An arginine stood out among the largely hydrophobic side chains on a β-sheet face of the target, a DUF3224 domain-containing protein from Pseudomonadota. A nanobody was varied against this protein, with each round judged against the best design so far, termed the reference. All structures were predicted, and every effect came from comparing computed interfaces rather than from measurement.

Target sequence: MQNTATGTFDVKLTPIGSDDGPIGGMSIDKTFRGDLQGTSAGQMLAFRSGVEGSAGYVAMERVTATLGGKQGSFILQHSGLMDKGTPSLTVVVVPDSASDGLTGLTGTMTIDALQDRHDYVFRYKL

Starting nanobody sequence: QVQLQESGGGLVQAGGSLRLSCAASGRTISSYDMGWYRQAPGKEREFVATIEIFGRTNYADSVKGRFTISRDNAKNTVYLQMNSLKPEDTAVYYCAAGLAYEGLVDLRNPKHVDYWGQGTQVTVSS

In silico complex, binder last:
């Protein structure tokens, strides 16, 4: 029933607009490799506190990709926190956001980052 | 991959000034928090200054008010302006980069550094 896709992605972040306030905005551009093959574009809002290791972000990105031989798009929603070095991250497919061959897709993604390398594990249902 | 190359080191008299540059290649630094570390003989590598992708800076207490970090994303370069130099500032200075993805990186912690430069010697004579 549930399927697992694994791989890596590269990401480029580009600041959006002025940096006058405490909350930073960035565009996201990713290239996915492995079981999920394609690209994404999105936006992130982030805040880093003055306390070492305490920060948070939210993001949305549209993935256009091939998955299990099917082509389509879907939206991932991110919510991440770090509390004095302890991370928690939720990445989920937005309900009913998938199109074409991926229509009906649901799932969650975990991301493991090591030295600018991002490994994902995407657990999904079609 | 990001490659970092420092320049601008050398011998300077106490009270003098020096400007270090760190040229990055391979990827644009717009996605990276950047920083400077230093290591004196017989000591551990220590944080000097950091600059986040949003422009926020942090300084070690020993250099605050004397050193200024800046970045030029268009030239893919980070700078350290060092004024009022003291013999205690003598060290090899290293450029550091860490991918700012998810906002969960703090380059004041050397374990969050993804890429190090080769280092440039700064010697301050009395």
């Amino acid at each position: 029933m549930q399927n697992t896709a694994t791989g890596t992605f590269d990401v480029k972040l580009t600041p959006i607009g002025s940096d006058d306030g405490p909350i930073g905005g960035m565009s996201i551009d990713k290239t996915f490799r492995g079981d999920l093959q394609g690209t994404s574009a999105g936006q992130m809002l982030a805040f880093r506190s003055g306390v070492e290791g305490s920060a948070g972000y939210v993001a949305m990105e549209r993935v256009t990709a091939t998955l299990g031989g099917k082509q389509g798009s879907f939206i991932l929603q991110h919510s991440g926190l770090m509390d004095k070095g302890t991370p928690s991250l939720t990445v989920v497919v937005v309900p009913d956001s998938a199109s074409d061959g991926l229509t009906g897709l649901t799932g969650t993604m975990t991301i493991d980052a090591l030295q600018d390398r991002h490994d994902y594990v995407f657990r999904y249902k079609l | 991959q990001v490659q970092l190359q420092e320049s601008g080191g050398g011998l300077v008299q106490a009270g003098g000034s020096l400007r270090l540059s760190c040229a990055a290649s391979g990827r644009t630094i717009s996605s990276y928090d950047m920083g400077w570390y230093r290591q004196a003989p017989g000591k551990e590598r220590e944080f000097v200054a950091t600059i986040e992708i949003f422009g926020r800076t942090n300084y070690a207490d020993s250099v605050k008010g004397r050193f200024t970090i800046s970045r030029d994303n268009a030239k893919n370069t980070v700078y350290l302006q060092m004024n009022s130099l003291k013999p205690e500032d003598t060290a090899v200075y290293y450029c550091a980069a860490g991918l700012a993805y998810e906002g969960l990186v703090d380059l004041r912690n050397p374990k969050h550094v993804d890429y190090w430069g080769q280092g440039t010697q700064v010697t301050v004579s009395s």

Residues were numbered sequentially along each chain, not by an antibody scheme, and all substitutions were in the binder.

Round 1 introduced p.Asp33Pro in CDR1. The starting design had no reliable placement on the target, so the aspartate had no assignable contacts. The substitution was disfavored by the calculation. The variant was also unplaced, leaving no structural explanation.

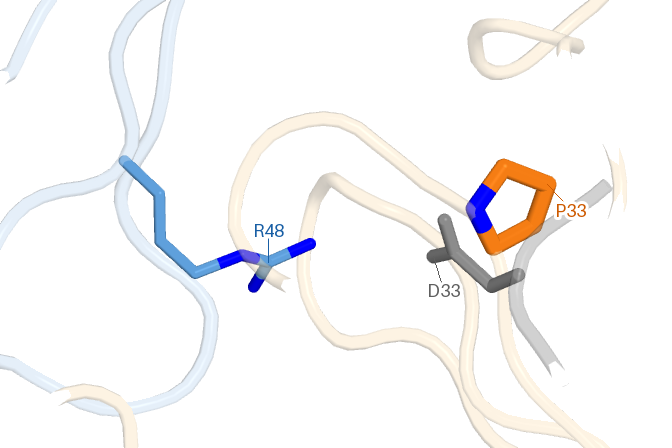
The p.Asp33Pro site beside target Arg48, with the old side chain gray, the new one orange and the target blue. The close-ups each come from a single predicted structure, whose polar contacts are dashed; only those that persist from model to model count as bonds in the text.

Round 2 tested p.Val105Pro in CDR3, where the valine likewise had no defined partners. Predicted affinity was higher, and the variant became the reference. A defined complex emerged, with the backbone of Pro105 hydrogen-bonded to target Arg48. Proline restricts backbone rotation and may have held the loop in a suitable shape.

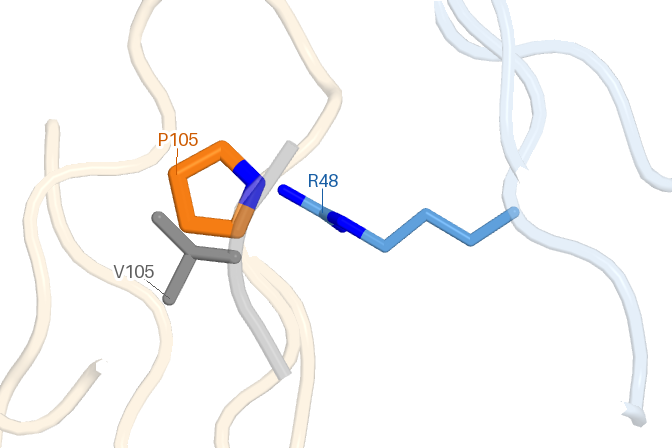
The p.Val105Pro site beside target Arg48.

Round 3 combined p.Arg27Tyr and p.Ser31Asp in CDR1 with p.Gly103Trp in CDR3. Arg27 had formed a salt bridge with target Asp116, Ser31 had touched target Leu13 and hydrogen-bonded to its backbone, and Gly103 had lacked a consistent partner. The result was a large predicted loss, with no dependable pose. Removing the charge pair may have contributed, but the three effects could not be separated.

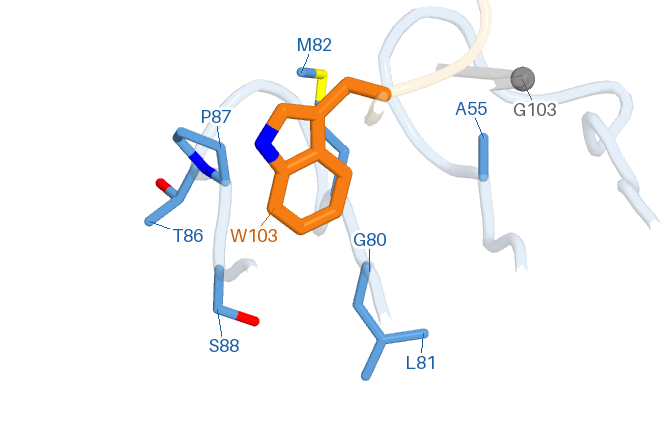
The p.Gly103Trp substitution laid onto the earlier pose, near target Leu81, Met82 and Pro87.

In round 4, p.Glu102Pro replaced a CDR3 glutamate that lay against target Tyr57. The variant was expected to be a much weaker binder and could not be placed reliably. In this version of the loop, proline may have imposed an unsuitable backbone shape.

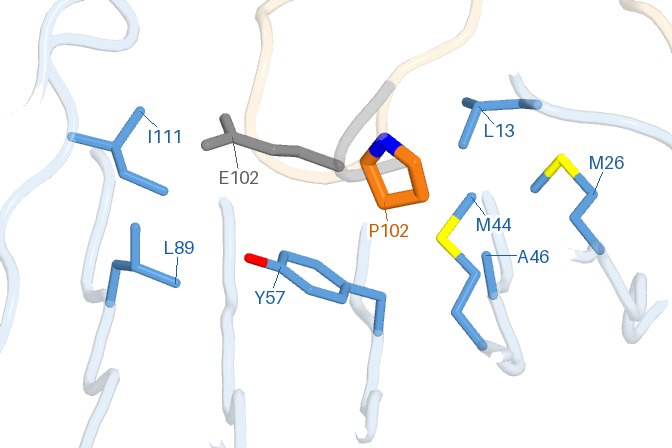
The p.Glu102Pro site with target Tyr57, Leu89 and Ile111.

Round 5 made p.Phe54Leu in CDR2, where the ring had rested on target Asp19, Gly24 and Met26. Predicted affinity was far lower, and the binding mode became uncertain. At this stage, the complex may have depended on the broad contact surface of the ring.

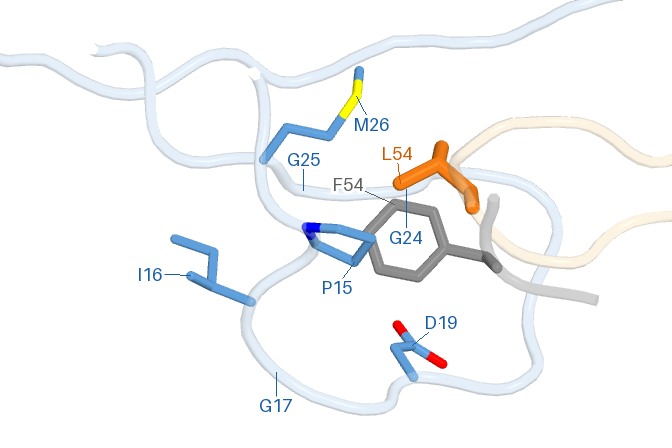
The p.Phe54Leu site with target Asp19, Gly24 and Met26.

Round 6 paired p.Phe54Asn with p.Glu102Ala, replacing the same ring and the glutamate next to target Tyr57. The calculation strongly disfavored the pair and gave no settled complex. Both replacements were smaller, so lost packing was a plausible cause, although neither was tested alone.

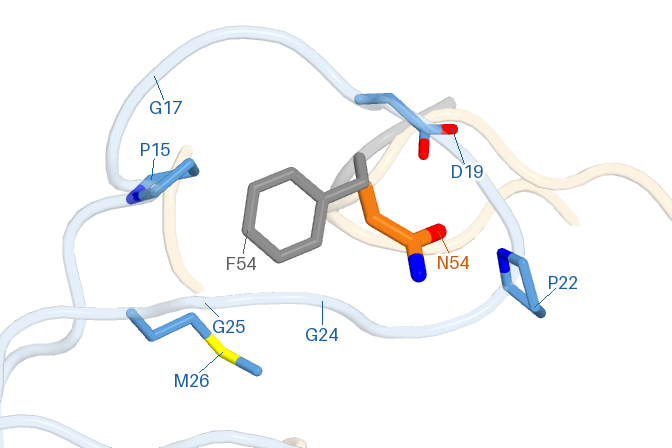
The p.Phe54Asn substitution laid onto the earlier pose, near target Asp19, Gly24 and Met26.

Round 7 introduced p.Gly103Tyr and p.Leu104Met in CDR3. The glycine had made no lasting contact, whereas the leucine had touched target Ala55, Gly56, Tyr57, Leu81 and Met82. A predicted gain followed, and both were carried forward. Tyr103 lay along target Pro87, Ser88 and Leu89, while Met104 met target Ala46, Ala55 and Tyr57. Binder Glu102 gained a hydrogen bond to target His118, and binder Asn109 lost one to target Glu52. The flexible methionine may have fitted the sheet better, or replacing glycine may have steadied the loop.

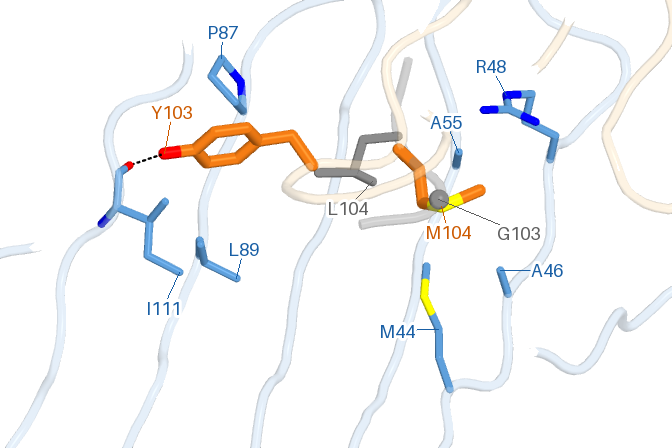
The p.Gly103Tyr and p.Leu104Met sites with target Ala46, Ala55, Pro87 and Leu89.

Round 8 comprised p.Glu52Asp in CDR2 and p.Asp106Tyr and p.Tyr115His in CDR3. Binder Glu52 had formed a salt bridge with target Arg48. Asp106 had touched target Glu52 and hydrogen-bonded to the backbone of target Gly53, and Tyr115 had hydrogen-bonded to target Asp116. This design was expected to be a far weaker binder, and its pose was unresolved. Three polar contacts were altered together, so no single cause could be assigned.

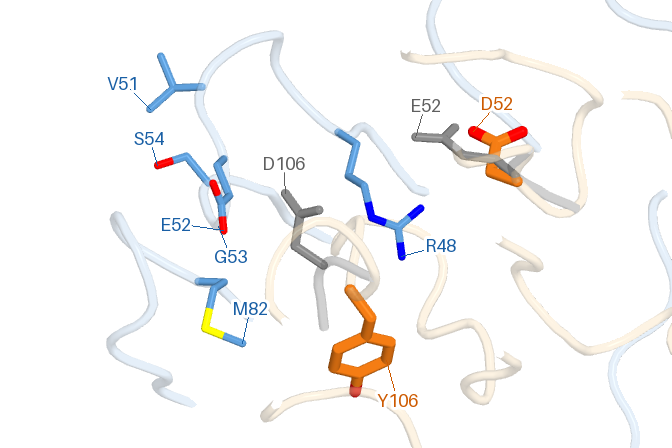
The p.Asp106Tyr and p.Glu52Asp substitutions laid onto the earlier pose, near target Arg48, Glu52 and Gly53.

Round 9 examined p.Tyr101Met in CDR3. The tyrosine had sat among target Phe9, Val11, Leu13, Ile28, Lys30 and Met44, with a hydrogen bond to the lysine. Predicted affinity was lower. Methionine only grazed target Val11, Leu13 and Met44, and although binder Leu99 gained contacts, others with target Ser88, Gln115 and Asp116 disappeared. The pocket appeared to suit a ring that filled its hydrophobic space and carried a hydroxyl to the lysine.

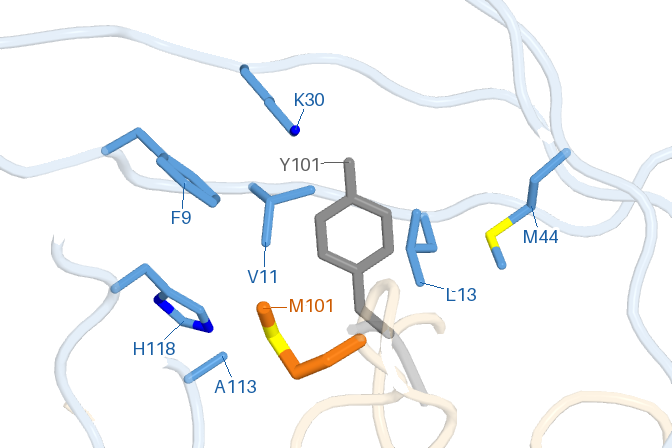
The p.Tyr101Met site with target Phe9, Val11, Leu13, Lys30 and Met44.

In round 10, p.Tyr103Ala removed the ring lying along target Pro87, Ser88 and Leu89. Predicted affinity was essentially unchanged, and the reference was retained. Alanine merely brushed target Met82, while new contacts elsewhere, including binder Arg56 with target Arg48, may have compensated. The ring thus seemed dispensable, suggesting that the gain in round 7 came from Met104 or simply from replacing glycine.

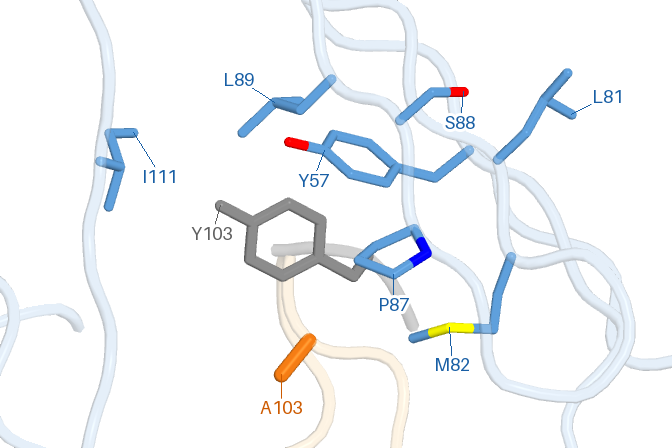
The p.Tyr103Ala site with target Met82, Pro87, Ser88 and Leu89.

Round 11 tested p.Asp106Asn, at the aspartate that adjoined target Glu52 and hydrogen-bonded to the backbone of target Gly53. The predicted loss was large, and no reliable pose remained. Removing a negative charge beside a glutamate might have seemed helpful, but the carboxylate was probably needed to accept the backbone hydrogen bond. That reading also fitted round 8, which had placed tyrosine here.

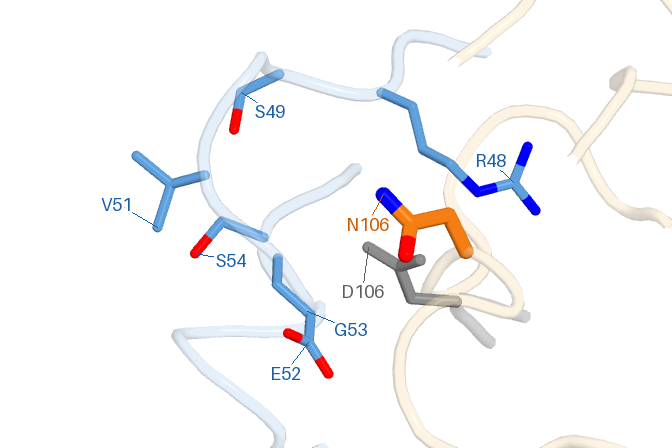
The p.Asp106Asn substitution laid onto the earlier pose, near target Glu52 and Gly53.

Round 12 combined p.Asp33Glu, p.Glu102Met and p.Pro105Ser. Asp33 and Pro105 had both engaged target Arg48, through a salt bridge and a backbone hydrogen bond respectively, while Glu102 had touched target Ile111 and hydrogen-bonded to target His118. The set was disfavored by the calculation and could not be positioned with confidence. Disturbed geometry around the arginine was one possible reason.

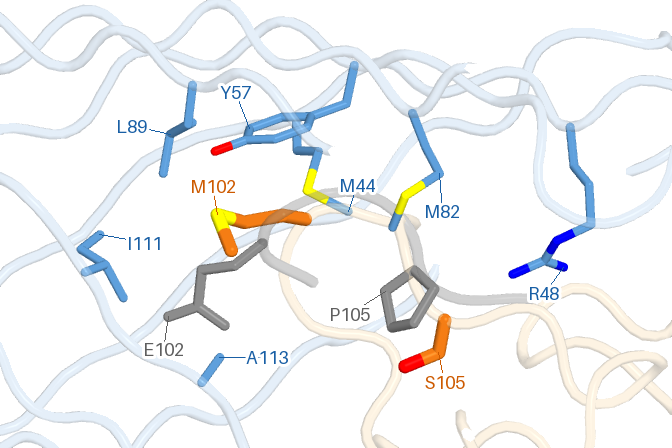
The p.Glu102Met and p.Pro105Ser sites with target Arg48, Tyr57 and Ile111.

Round 13 returned to p.Phe54Leu, with the ring now resting on target Gly24, Gly25, Met26 and Ala46. This time the substitution was favored by the calculation and entered the reference. Leucine contacted target Pro15 and Gly24, binder Ile53 reached target Leu13 and Pro15, and the backbone of binder Met104 hydrogen-bonded to target Arg48. Only binder positions 103 and 104 differed from round 5, suggesting that the altered CDR3 let CDR2 settle with a smaller side chain.

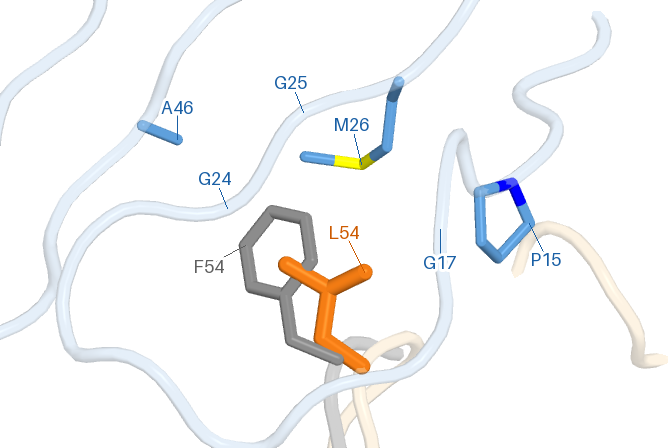
The p.Phe54Leu site with target Pro15, Gly24, Met26 and Ala46.

Round 14 introduced p.Arg56Lys in CDR2 with p.Ala100Phe and p.Tyr103Arg in CDR3. Arg56 had hydrogen-bonded to the target backbone at Arg48 and Ser49, and Ala100 had scarcely reached target Leu13, Met44 and Arg48. Tyr103 had covered target Pro87 to Leu89 and hydrogen-bonded to the backbone of target Ile111. The variant was expected to be a stronger binder, and all three were kept. Phe100 lay against target Met44, Ala46, Arg48 and Ala55, Arg103 met target Ala113, and Lys56 only skimmed target Arg48. Added hydrophobic packing may have outweighed the loss of backbone hydrogen bonds from binder Met104 and Pro105 to that arginine, although no substitution was isolated.

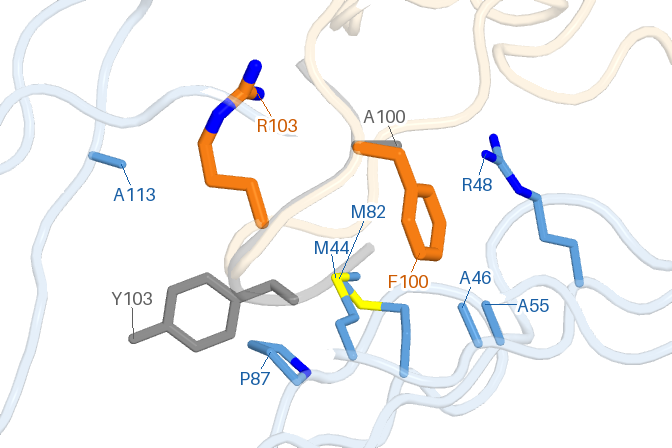
The p.Tyr103Arg and p.Ala100Phe sites with target Met44, Ala46, Arg48 and Ala113.

Round 15 brought together p.Glu52Asp, p.Leu99Val and p.Glu102Pro. Binder Glu52 had paired with target Arg48, and Leu99 in CDR3 had touched target Leu13. Glu102 had contacted target Ile111 and Ala113 and hydrogen-bonded to target His118. Predicted affinity was higher, and the variant became the reference. Asp52 kept the salt bridge, Val99 met target Gln115 and Asp116, and Pro102 nestled against target Leu89 and Ile111. In contrast to round 4, the remodelled loop may have presented proline to a hydrophobic patch, though the accompanying substitutions could also have offset a cost.

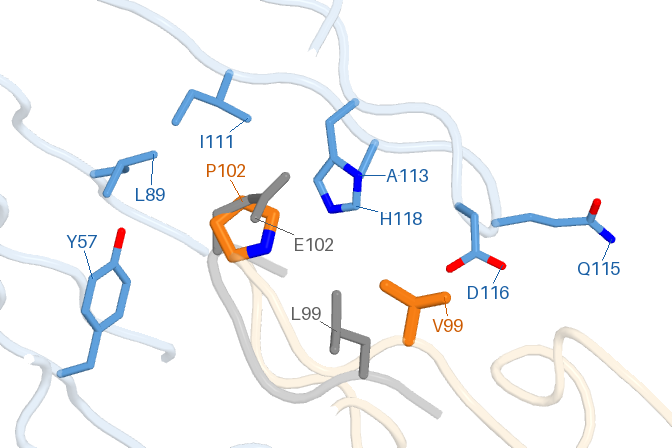
The p.Glu102Pro and p.Leu99Val sites with target Leu89, Ile111, Gln115 and Asp116.

The round 15 design was the best overall, with far higher predicted affinity than the start and a confidently modelled interface. It carried p.Glu52Asp, p.Phe54Leu, p.Arg56Lys, p.Leu99Val, p.Ala100Phe, p.Glu102Pro, p.Gly103Arg, p.Leu104Met and p.Val105Pro.

Final nanobody sequence: QVQLQESGGGLVQAGGSLRLSCAASGRTISSYDMGWYRQAPGKEREFVATIDILGKTNYADSVKGRFTISRDNAKNTVYLQMNSLKPEDTAVYYCAAGVFYPRMPDLRNPKHVDYWGQGTQVTVSS

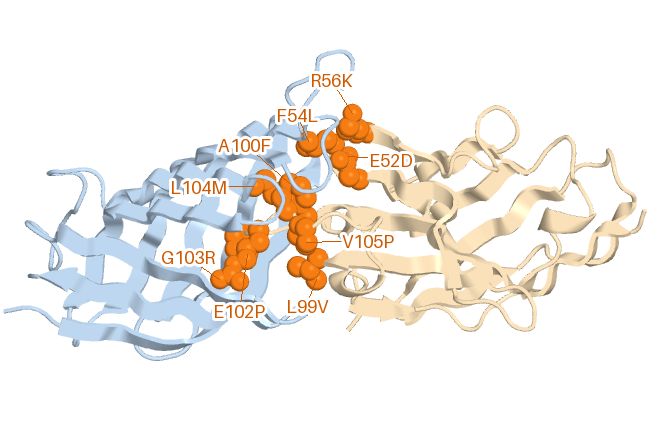
The final complex, with the target pale blue, the binder pale orange and side chains differing from the start as orange spheres.

Overall, the predictions favored a binder that surrounded target Arg48. In the final model, acidic side chains at binder positions 33 and 52 formed salt bridges with it, Phe100 lay against it, and the backbones of Met104 and Pro105 again hydrogen-bonded to it. The calculations also favored tyrosine at binder position 101, in the hydrophobic pocket beside target Lys30, and aspartate at 106, facing the backbone of target Gly53. Hydrophobic residues at binder positions 54 and 104 covered the sheet, while binder Tyr32 and Tyr115 hydrogen-bonded to target Asp116.

Binder position 103 was permissive, although its arginine ultimately paired with target Asp112. The changes to avoid, according to the predictions, were removing the ring at 101, neutralizing 106 and, less certainly, altering Asp33 or Pro105. Leucine at 54 and proline at 102 appeared in favored designs only after other CDR3 residues had changed, so neither could be judged apart from its surroundings.